Substitutions in a minibinder against a Clostridium acetyltransferase

The target is a GNAT family acetyltransferase from Clostridium, possibly one domain of the full protein: MNDLKWEPLSVNHAEELLALWGDSDVIRYTAIPAPCSLEQIRSRIDSLSAFDVFVIRMEGEAMGVVGCIRMDGPGERYGVFYQLKKIFWGKGFATRAVEQLLMKMKEKSSSAVFYADVVAGNIASEKILRHFHFHCISVEEDGFERDGIKRAVRKYKL

The starting design is a minibinder of 64 residues: MSDSLWDLLRSVRTEEEFELGLRIFARIFEHLIKKGAPEQSIRDAAEDMIEFVERYEEFKRERR

In silico complex, binder last:
């Protein structure tokens, strides 16, 4: 079994992430803008590096980004997210990455509470959350809009 | 998985979510200062925060 390598997100990843965040299938259920210029990616990386966000690699290839944003001070709440390049979909890699992220964050904070949002239609992400026993705590009708199409957002908690 | 920093910026609907977003931006600015980030990164983060505030104000107006 090949190990996933974890690198803290940095501006050195900008060109590699252009391929990831420039893929319309990858960003379909995200608010990530299209087209995404290299300058915009660098600025986003600078902001995201304030949080626990990582580039994950398989055999030297950047597979994608996984991480969490701390949601408040008390209670240690974390919003989990990931994006993988399309060539890595359907092979269990996202599940492995999320599992390792949850373990890393629990080691860091034993009281961590995890949340995740899934846009209606993103079946793959919903399956991953169910695998880890996240449960839906609310639905925000018309909580997401992209290209003039509105979709519900399902909010999950572990 | 759809949510990221950009999704947070677009989905504020409650006073609690607004306060959370302000705390997130405070962390971002402190981080940008500490790392000596380029002026463009600071400008982009500031523009994101302004949009965040405006979306919350728009949401409140629509509920009246």

The binder has three helices. Its His31, Leu32, Lys35, Ser41 and Asp44 lie against a target helix carrying Ser43, Asp46, Ser49 and Ala50. Binder Leu20, Ile24 and Ile28 cover a nonpolar patch made of target Met71, Ile69 and Phe51, while the first helix meets target Ala31 and the loop after it reaches target Glu140.

All structures and binding effects described here are computed, not measured. Each variant is built from, and compared with, the best design so far, called the parent sequence. Substitutions are always in the binder.

The first variant combines Leu32His and Lys35Asn in helix 2 with Ala37Arg in the following loop, and the predicted effect is strongly negative. In the parent, Leu32 rests against target Asp46 and Lys35 forms a salt bridge with it, while Ala37 only grazes it. The variant cannot be placed reliably on the target. Losing the positive charge that pairs with Asp46 is a plausible cause, though any of the three changes could contribute.

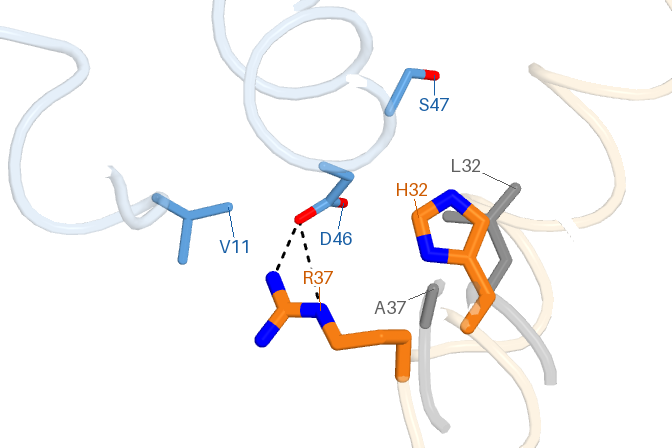
Leu32His and Ala37Arg are shown with target Asp46 and Ser47, with old side chains in gray, new ones in orange and target residues in blue. Each close-up shows one of several predicted models, with close polar atoms joined by dashes; the discussion ignores those that don't recur across predictions.

Arg13Lys, Leu32Arg and Pro38Lys give a variant that is far inferior by the score. The parent's loop residue Arg13 forms a salt bridge with target Glu140, and Pro38 lies at the edge of contact with target Asp46. No dependable complex emerges. An arginine near Asp46 might look attractive, but Leu32 may be needed for nonpolar packing, and removing the proline may loosen its loop.

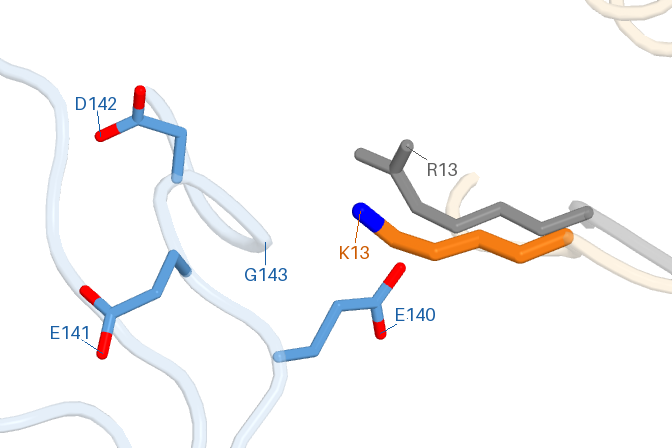
Arg13Lys is overlaid on the parent's pose beside target Glu140 and Asp142.

With Trp6Phe, Arg13Lys and Leu20Glu, the predicted effect is about neutral. In helix 1, the smaller Phe6 nearly loses touch with target Ala31, and Lys13 stays against target Glu140 without the salt bridge. Glu20 keeps leucine's contacts with target Met71 and Asp72, adding a hydrogen bond to the Asp72 backbone and a salt bridge to target Arg77, but binder Ile24 leaves target Ile69. Gains and losses may cancel, and the parent stays.

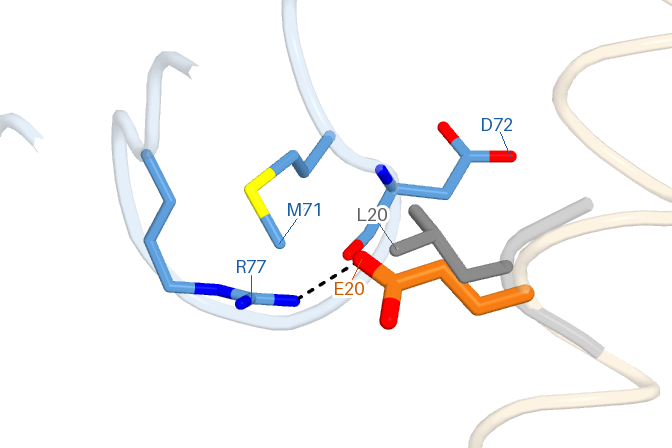
Leu20Glu appears with target Met71, Asp72 and Arg77.

Ser11Ala, Arg27Lys and Ala45Ser, one in each helix, have a large negative predicted effect. Ser11 and Ala45 scarcely reach the target in the parent, whereas Arg27 lies against target Phe51 and Arg70 despite sharing the latter's charge. The variant has no trustworthy placement, and the old contacts do not explain why such mild changes cost so much.

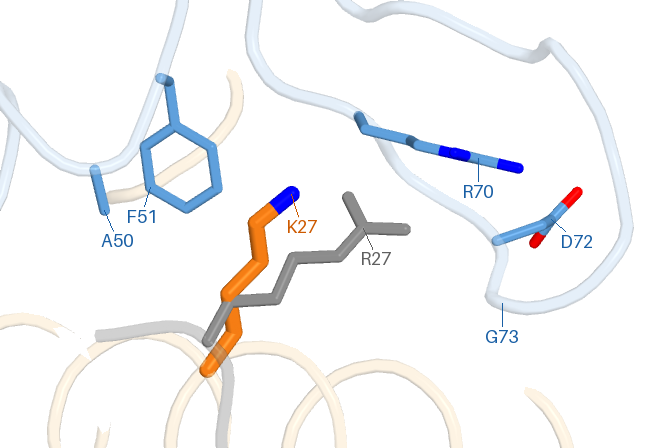
Arg27Lys is drawn with target Phe51, Arg70 and Asp72.

The variant carrying Met1Leu, Arg13Lys and Ser41Asn is much inferior by the score. Unlike Met1, Leu1 settles onto the target, around Val80, Phe81 and Tyr82. Asn41 in helix 3 retains the hydrogen bond to target Asp46 but shifts its packing to target Ser43, against which binder Asp44 no longer packs. The salt bridge at position 13 and the contact of Ile24 with target Ile69 also disappear. A new contact at the terminus does not guarantee a better design.

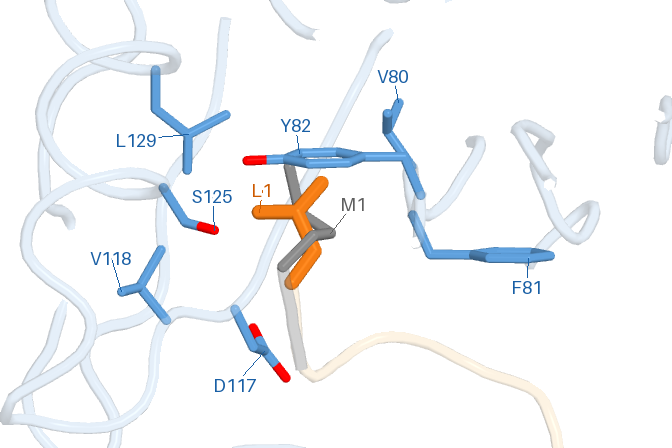
Met1Leu is shown among target Val80, Phe81, Tyr82, Ser125 and Leu129.

For Asp3Lys, Trp6Glu and His31Ala, the predicted effect is sharply negative. Asp3 has no stable partner in the parent, and Trp6 leans on target Ala31. His31 in helix 2 donates or accepts hydrogen bonds with target Ser49 and the backbone of Asp46 and Ala50. An alanine side chain can make none of these, which may be why no convincing bound arrangement is found.

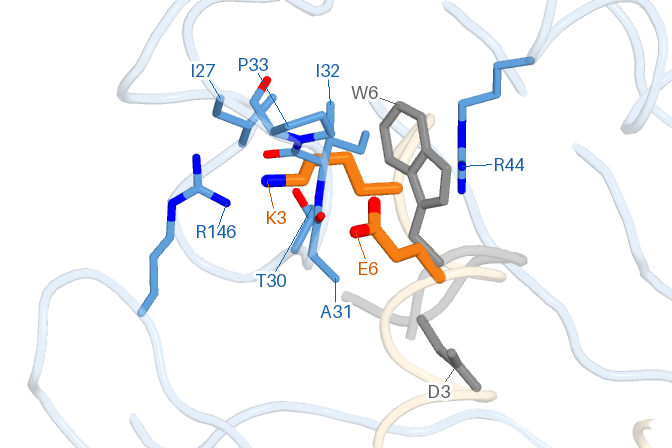
Trp6Glu and Asp3Lys are overlaid on the parent's pose near target Thr30, Ala31 and Arg44.

Trp6Gln, Leu32His and Ala45His together are far inferior by the score. They put polar groups where nonpolar side chains meet target Ala31 and Asp46 and brush Ser47, and the resulting complex is too uncertain to interpret. Each replacement of Leu32 has ended this way, which suggests the leucine matters, although it never changes alone.

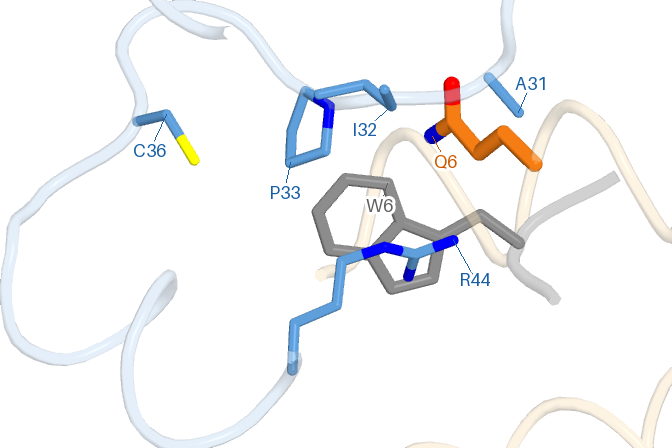
Trp6Gln is laid onto the parent's pose with target Ala31, Pro33 and Arg44.

Ser2Thr, Trp6Ile and Arg13Leu leave the design roughly level with the parent and are not kept. Position 2, previously without a steady contact, now rests on target Tyr82 and pairs with it backbone to backbone. Ile6 only skims target Ala31. Leu13 touches target Glu140 but cannot pair with its charge, while binder Glu17 gains a salt bridge to target Lys155. In this setting, neither Trp6 nor Arg13 appears indispensable.

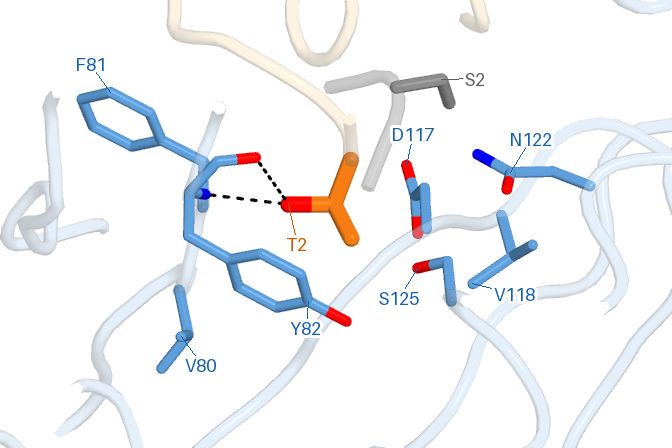
Ser2Thr is pictured with target Val80, Phe81 and Tyr82.

Leu8Met and Arg10Glu in helix 1, with Leu20Ile in helix 2, have a positive predicted effect. Neither Leu8 nor Arg10 has a steady contact, but Met8 reaches Gly79 on a target strand, and Glu10 lightly touches target Ala31, Gly143 and Phe144. Ile20 keeps target Met71 and gives up Asp72, and the bridge from binder Glu17 to target Lys155 appears again. Flexible methionine may fit this surface better than leucine, but the credit cannot be divided. All three substitutions enter the parent sequence.

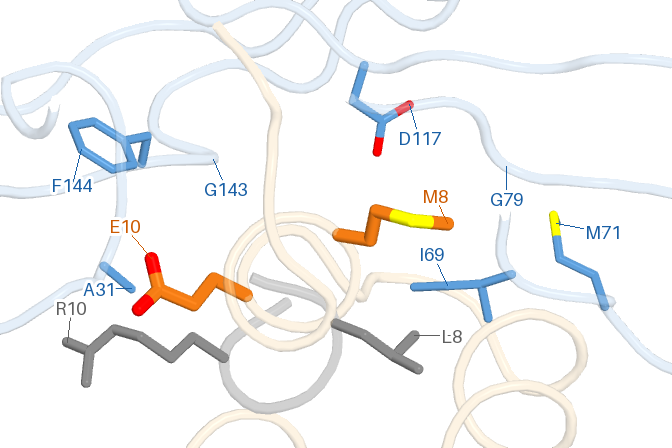
Arg10Glu and Leu8Met appear with target Ala31, Ile69, Gly79 and Phe144.

On this new parent, Leu5Met, Glu17Phe and Gln40Lys prove far inferior by the score. Before the change, Leu5 sits against target Ile69, Glu17 pairs with target Lys155 and Gln40 touches target Glu39. Afterward, the binder's position is unresolved. Phenylalanine cannot form the salt bridge, which offers one possible explanation.

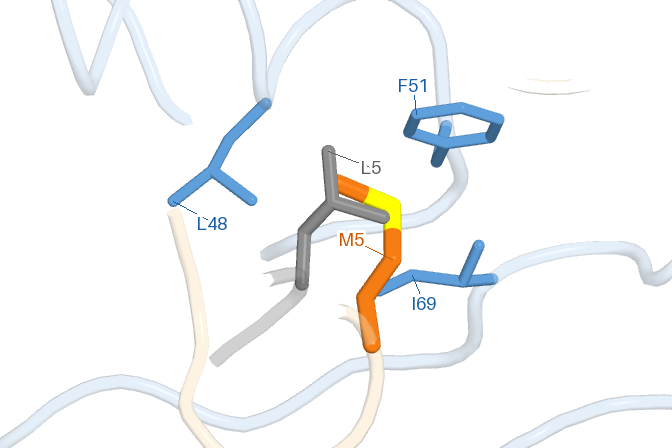
Leu5Met is shown with target Leu48, Phe51 and Ile69.

The predicted effect of Asp3Trp, Trp6Val and Arg27Phe is strongly negative. In the current parent, Trp6 lies across target Arg44, Ser47 and Leu48, whereas the short valine hardly reaches Arg44. Trp3 gains packing against target Phe81, and Phe27 keeps target Phe51 while exchanging Arg70 for Ala50. Lost coverage at position 6 may matter, although smaller residues were tolerated there in the earlier parent.

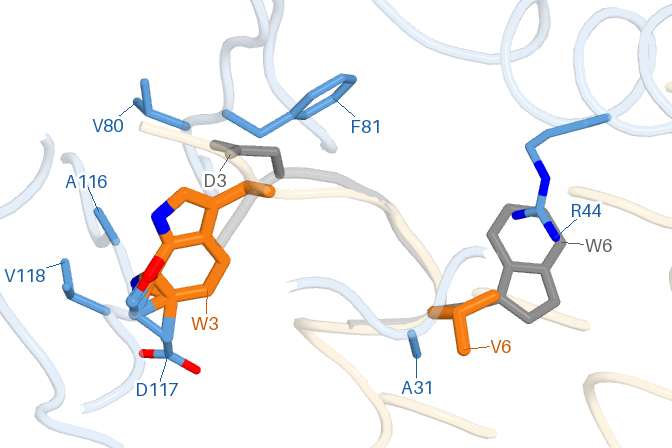
Asp3Trp and Trp6Val are drawn with target Ala31, Arg44 and Phe81.

Asp3Tyr, Trp6Gln and Glu16Lys yield a variant far inferior by the score. Asp3 is marginal to the parent's interface, but Glu16 in helix 2 forms a salt bridge with target Arg77. No reliable pose results. Lysine would be expected to repel that arginine, and glutamine lacks the broad ring that Trp6 lays on the target helix.

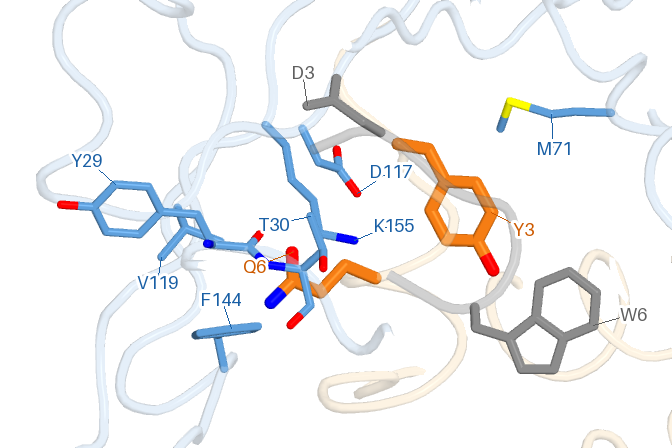
Asp3Tyr and Trp6Gln are overlaid on the parent's pose, with target Tyr29, Thr30 and Phe144.

With Asp7Glu, Arg13Glu and Ile28Met, the predicted effect is negative. Asp7 in helix 1 fits against target Thr30 and Ala31 and hydrogen bonds to the Ala31 backbone, while the longer Glu7 makes only glancing contacts. Glu13 loses arginine's hydrogen bond to the target Asp142 backbone and puts a negative charge beside target Glu140. Met28 keeps isoleucine's partners, target Ser47 and Phe51, so the two glutamates are the likelier causes.

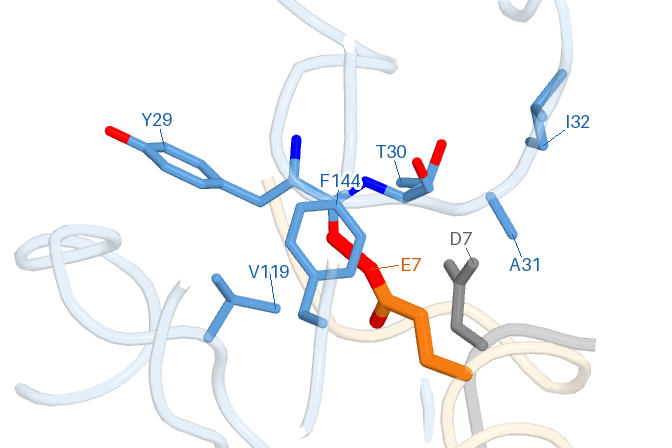
Asp7Glu appears with target Tyr29, Thr30, Ala31 and Phe144.

Ser4Gly and Val12Met in the loops, with Glu54Arg in helix 3, make a variant that is superior by the score. Their own contacts explain little: Gly4 grazes target Phe81 and Gln83 as serine does, Met12 just reaches target Lys155, and position 54 still has no steady partner. Elsewhere, Gln40 leaves target Glu39, but Met8 gains target Ile69, and Glu10 settles against target Phe144 with a hydrogen bond to the Glu145 backbone. The changes flanking helix 1 may help it seat more closely. This variant becomes the parent sequence.

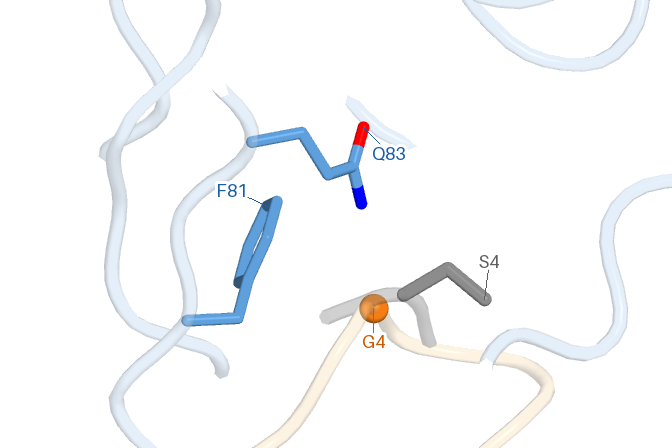
Ser4Gly is shown beside target Phe81 and Gln83.

Ser11Glu, Arg13Pro and Glu17Val have a large negative predicted effect. In this parent, Ser11 is tucked against target Gly143 and Val153 and hydrogen bonds to target Asp117, while Arg13 and Glu17 form salt bridges with target Glu140 and Lys155. The variant finds no credible placement. Glutamate probably crowds the serine's niche and repels Asp117, and neither proline nor valine can supply a salt bridge.

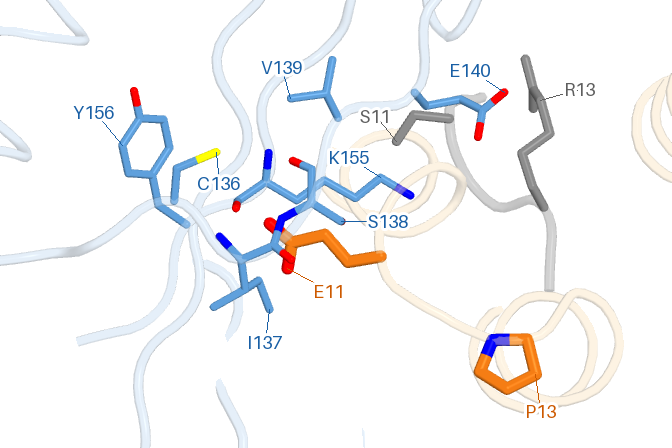
Ser11Glu and Arg13Pro are laid onto the parent's pose near target Glu140 and Lys155.

The combination of Ser2Ile, His31Leu and Ser41Asn is much inferior by the score. The parent's Ser2 touches target Phe81, and both His31 and Ser41 hydrogen bond to the target helix around Asp46. The new contacts cannot be modelled with confidence. Like alanine, leucine lacks histidine's polar ring nitrogens, suggesting that bulk alone is not enough at position 31. However, Ser41Asn also appeared in an earlier, much inferior variant and may share the blame.

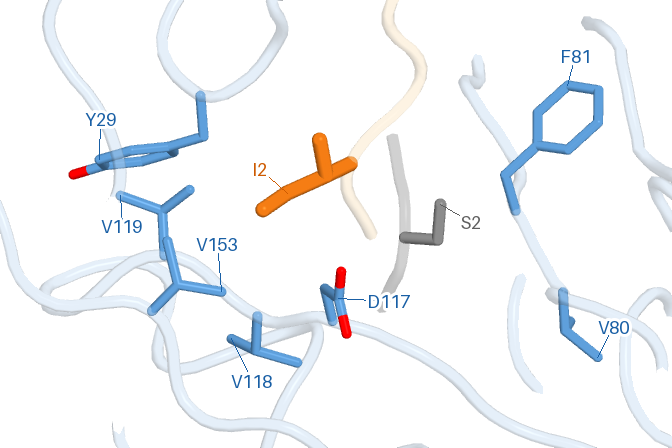
Ser2Ile is pictured with target Phe81, Asp117 and Val119.

For Glu10Asp, Arg27Glu and Pro38Lys, the predicted effect is negative. Glu27 stays on target Phe51 and turns the like-charge encounter with target Arg70 into a salt bridge. Yet the shorter Asp10 loses target Phe144 and the Glu145 backbone, Lys38 finds no partner, and binder His31 drops its bond to the target Ser49 backbone. These losses seem to outweigh any benefit from the new charge pair.

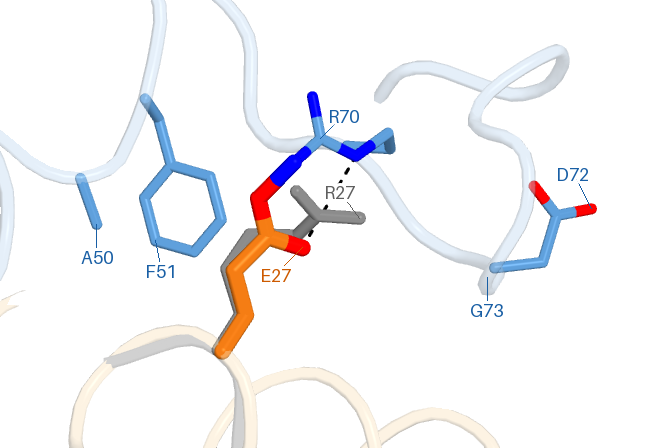
Arg27Glu is drawn with target Phe51 and Arg70.

Ser2Lys, Arg13Met and Ile24Leu come out far inferior by the score. Position 2 moves from target Phe81 to Asp117, Val119 and Val153, and Leu24 adds target Phe51 while keeping Ile69. Met13 gives up arginine's bonds to target Glu140 and Asp142. Binder Glu10 also loses target Phe144 and Glu145, and Ser11 loses target Gly143, so a looser hold on this whole stretch is a reasonable explanation.

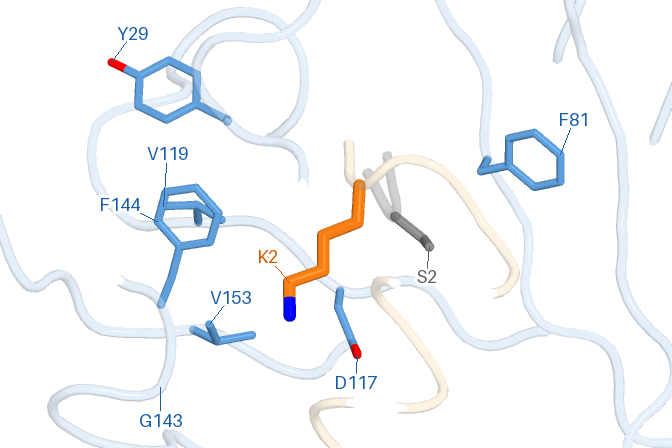
Ser2Lys appears with target Phe81, Asp117, Val119 and Val153.

The best design overall carries Ser4Gly, Leu8Met, Arg10Glu, Val12Met, Leu20Ile and Glu54Arg. It is far superior to the start by the score, and its interface is predicted with confidence.

Its sequence is: MSDGLWDMLESMRTEEEFEIGLRIFARIFEHLIKKGAPEQSIRDAAEDMIEFVRRYEEFKRERR

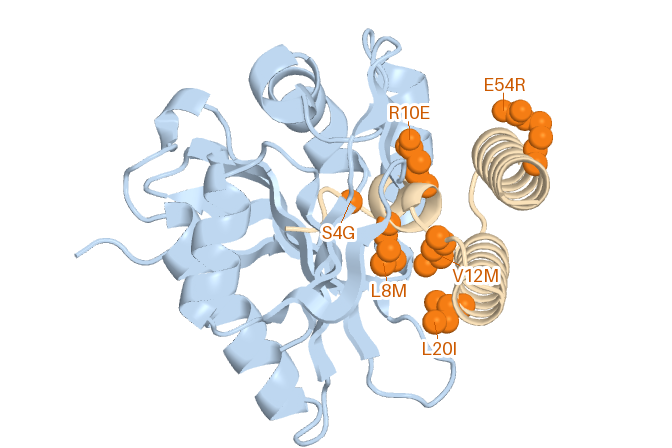
The whole final complex is shown with the target in pale blue, the binder in pale orange and side chains that differ from the start as orange spheres.

The predictions favor a nonpolar center with polar anchors on either side, though every lesson here comes from substitutions made in groups. Binder Leu5, Trp6, Met8, Ile20, Ile24 and Ile28 cover target Leu48, Phe51, Ile69 and Met71. At the target helix around Asp46, the favored set is a hydrogen-bonding histidine at 31, leucine at 32, positively charged lysine at 35 and a small serine at 41. On the other side, it is a short aspartate at 7 for the target Ala31 backbone, a longer glutamate at 10 for target Phe144 and Glu145, serine at 11 for target Asp117, and glutamates at 16 and 17 for target Arg77 and Lys155. Arginine suits position 13 beside target Glu140, although lysine and leucine were tolerated in some early combinations.

The predictions disfavor polar replacements for Leu32, removing the hydrogen bonds of His31, and introducing like charges opposite target Arg77, Asp117 or Glu140. They also favor keeping Arg27 despite its positive neighbor, and they do not reward extra contacts at the binder's N-terminus when established ones are lost along the way.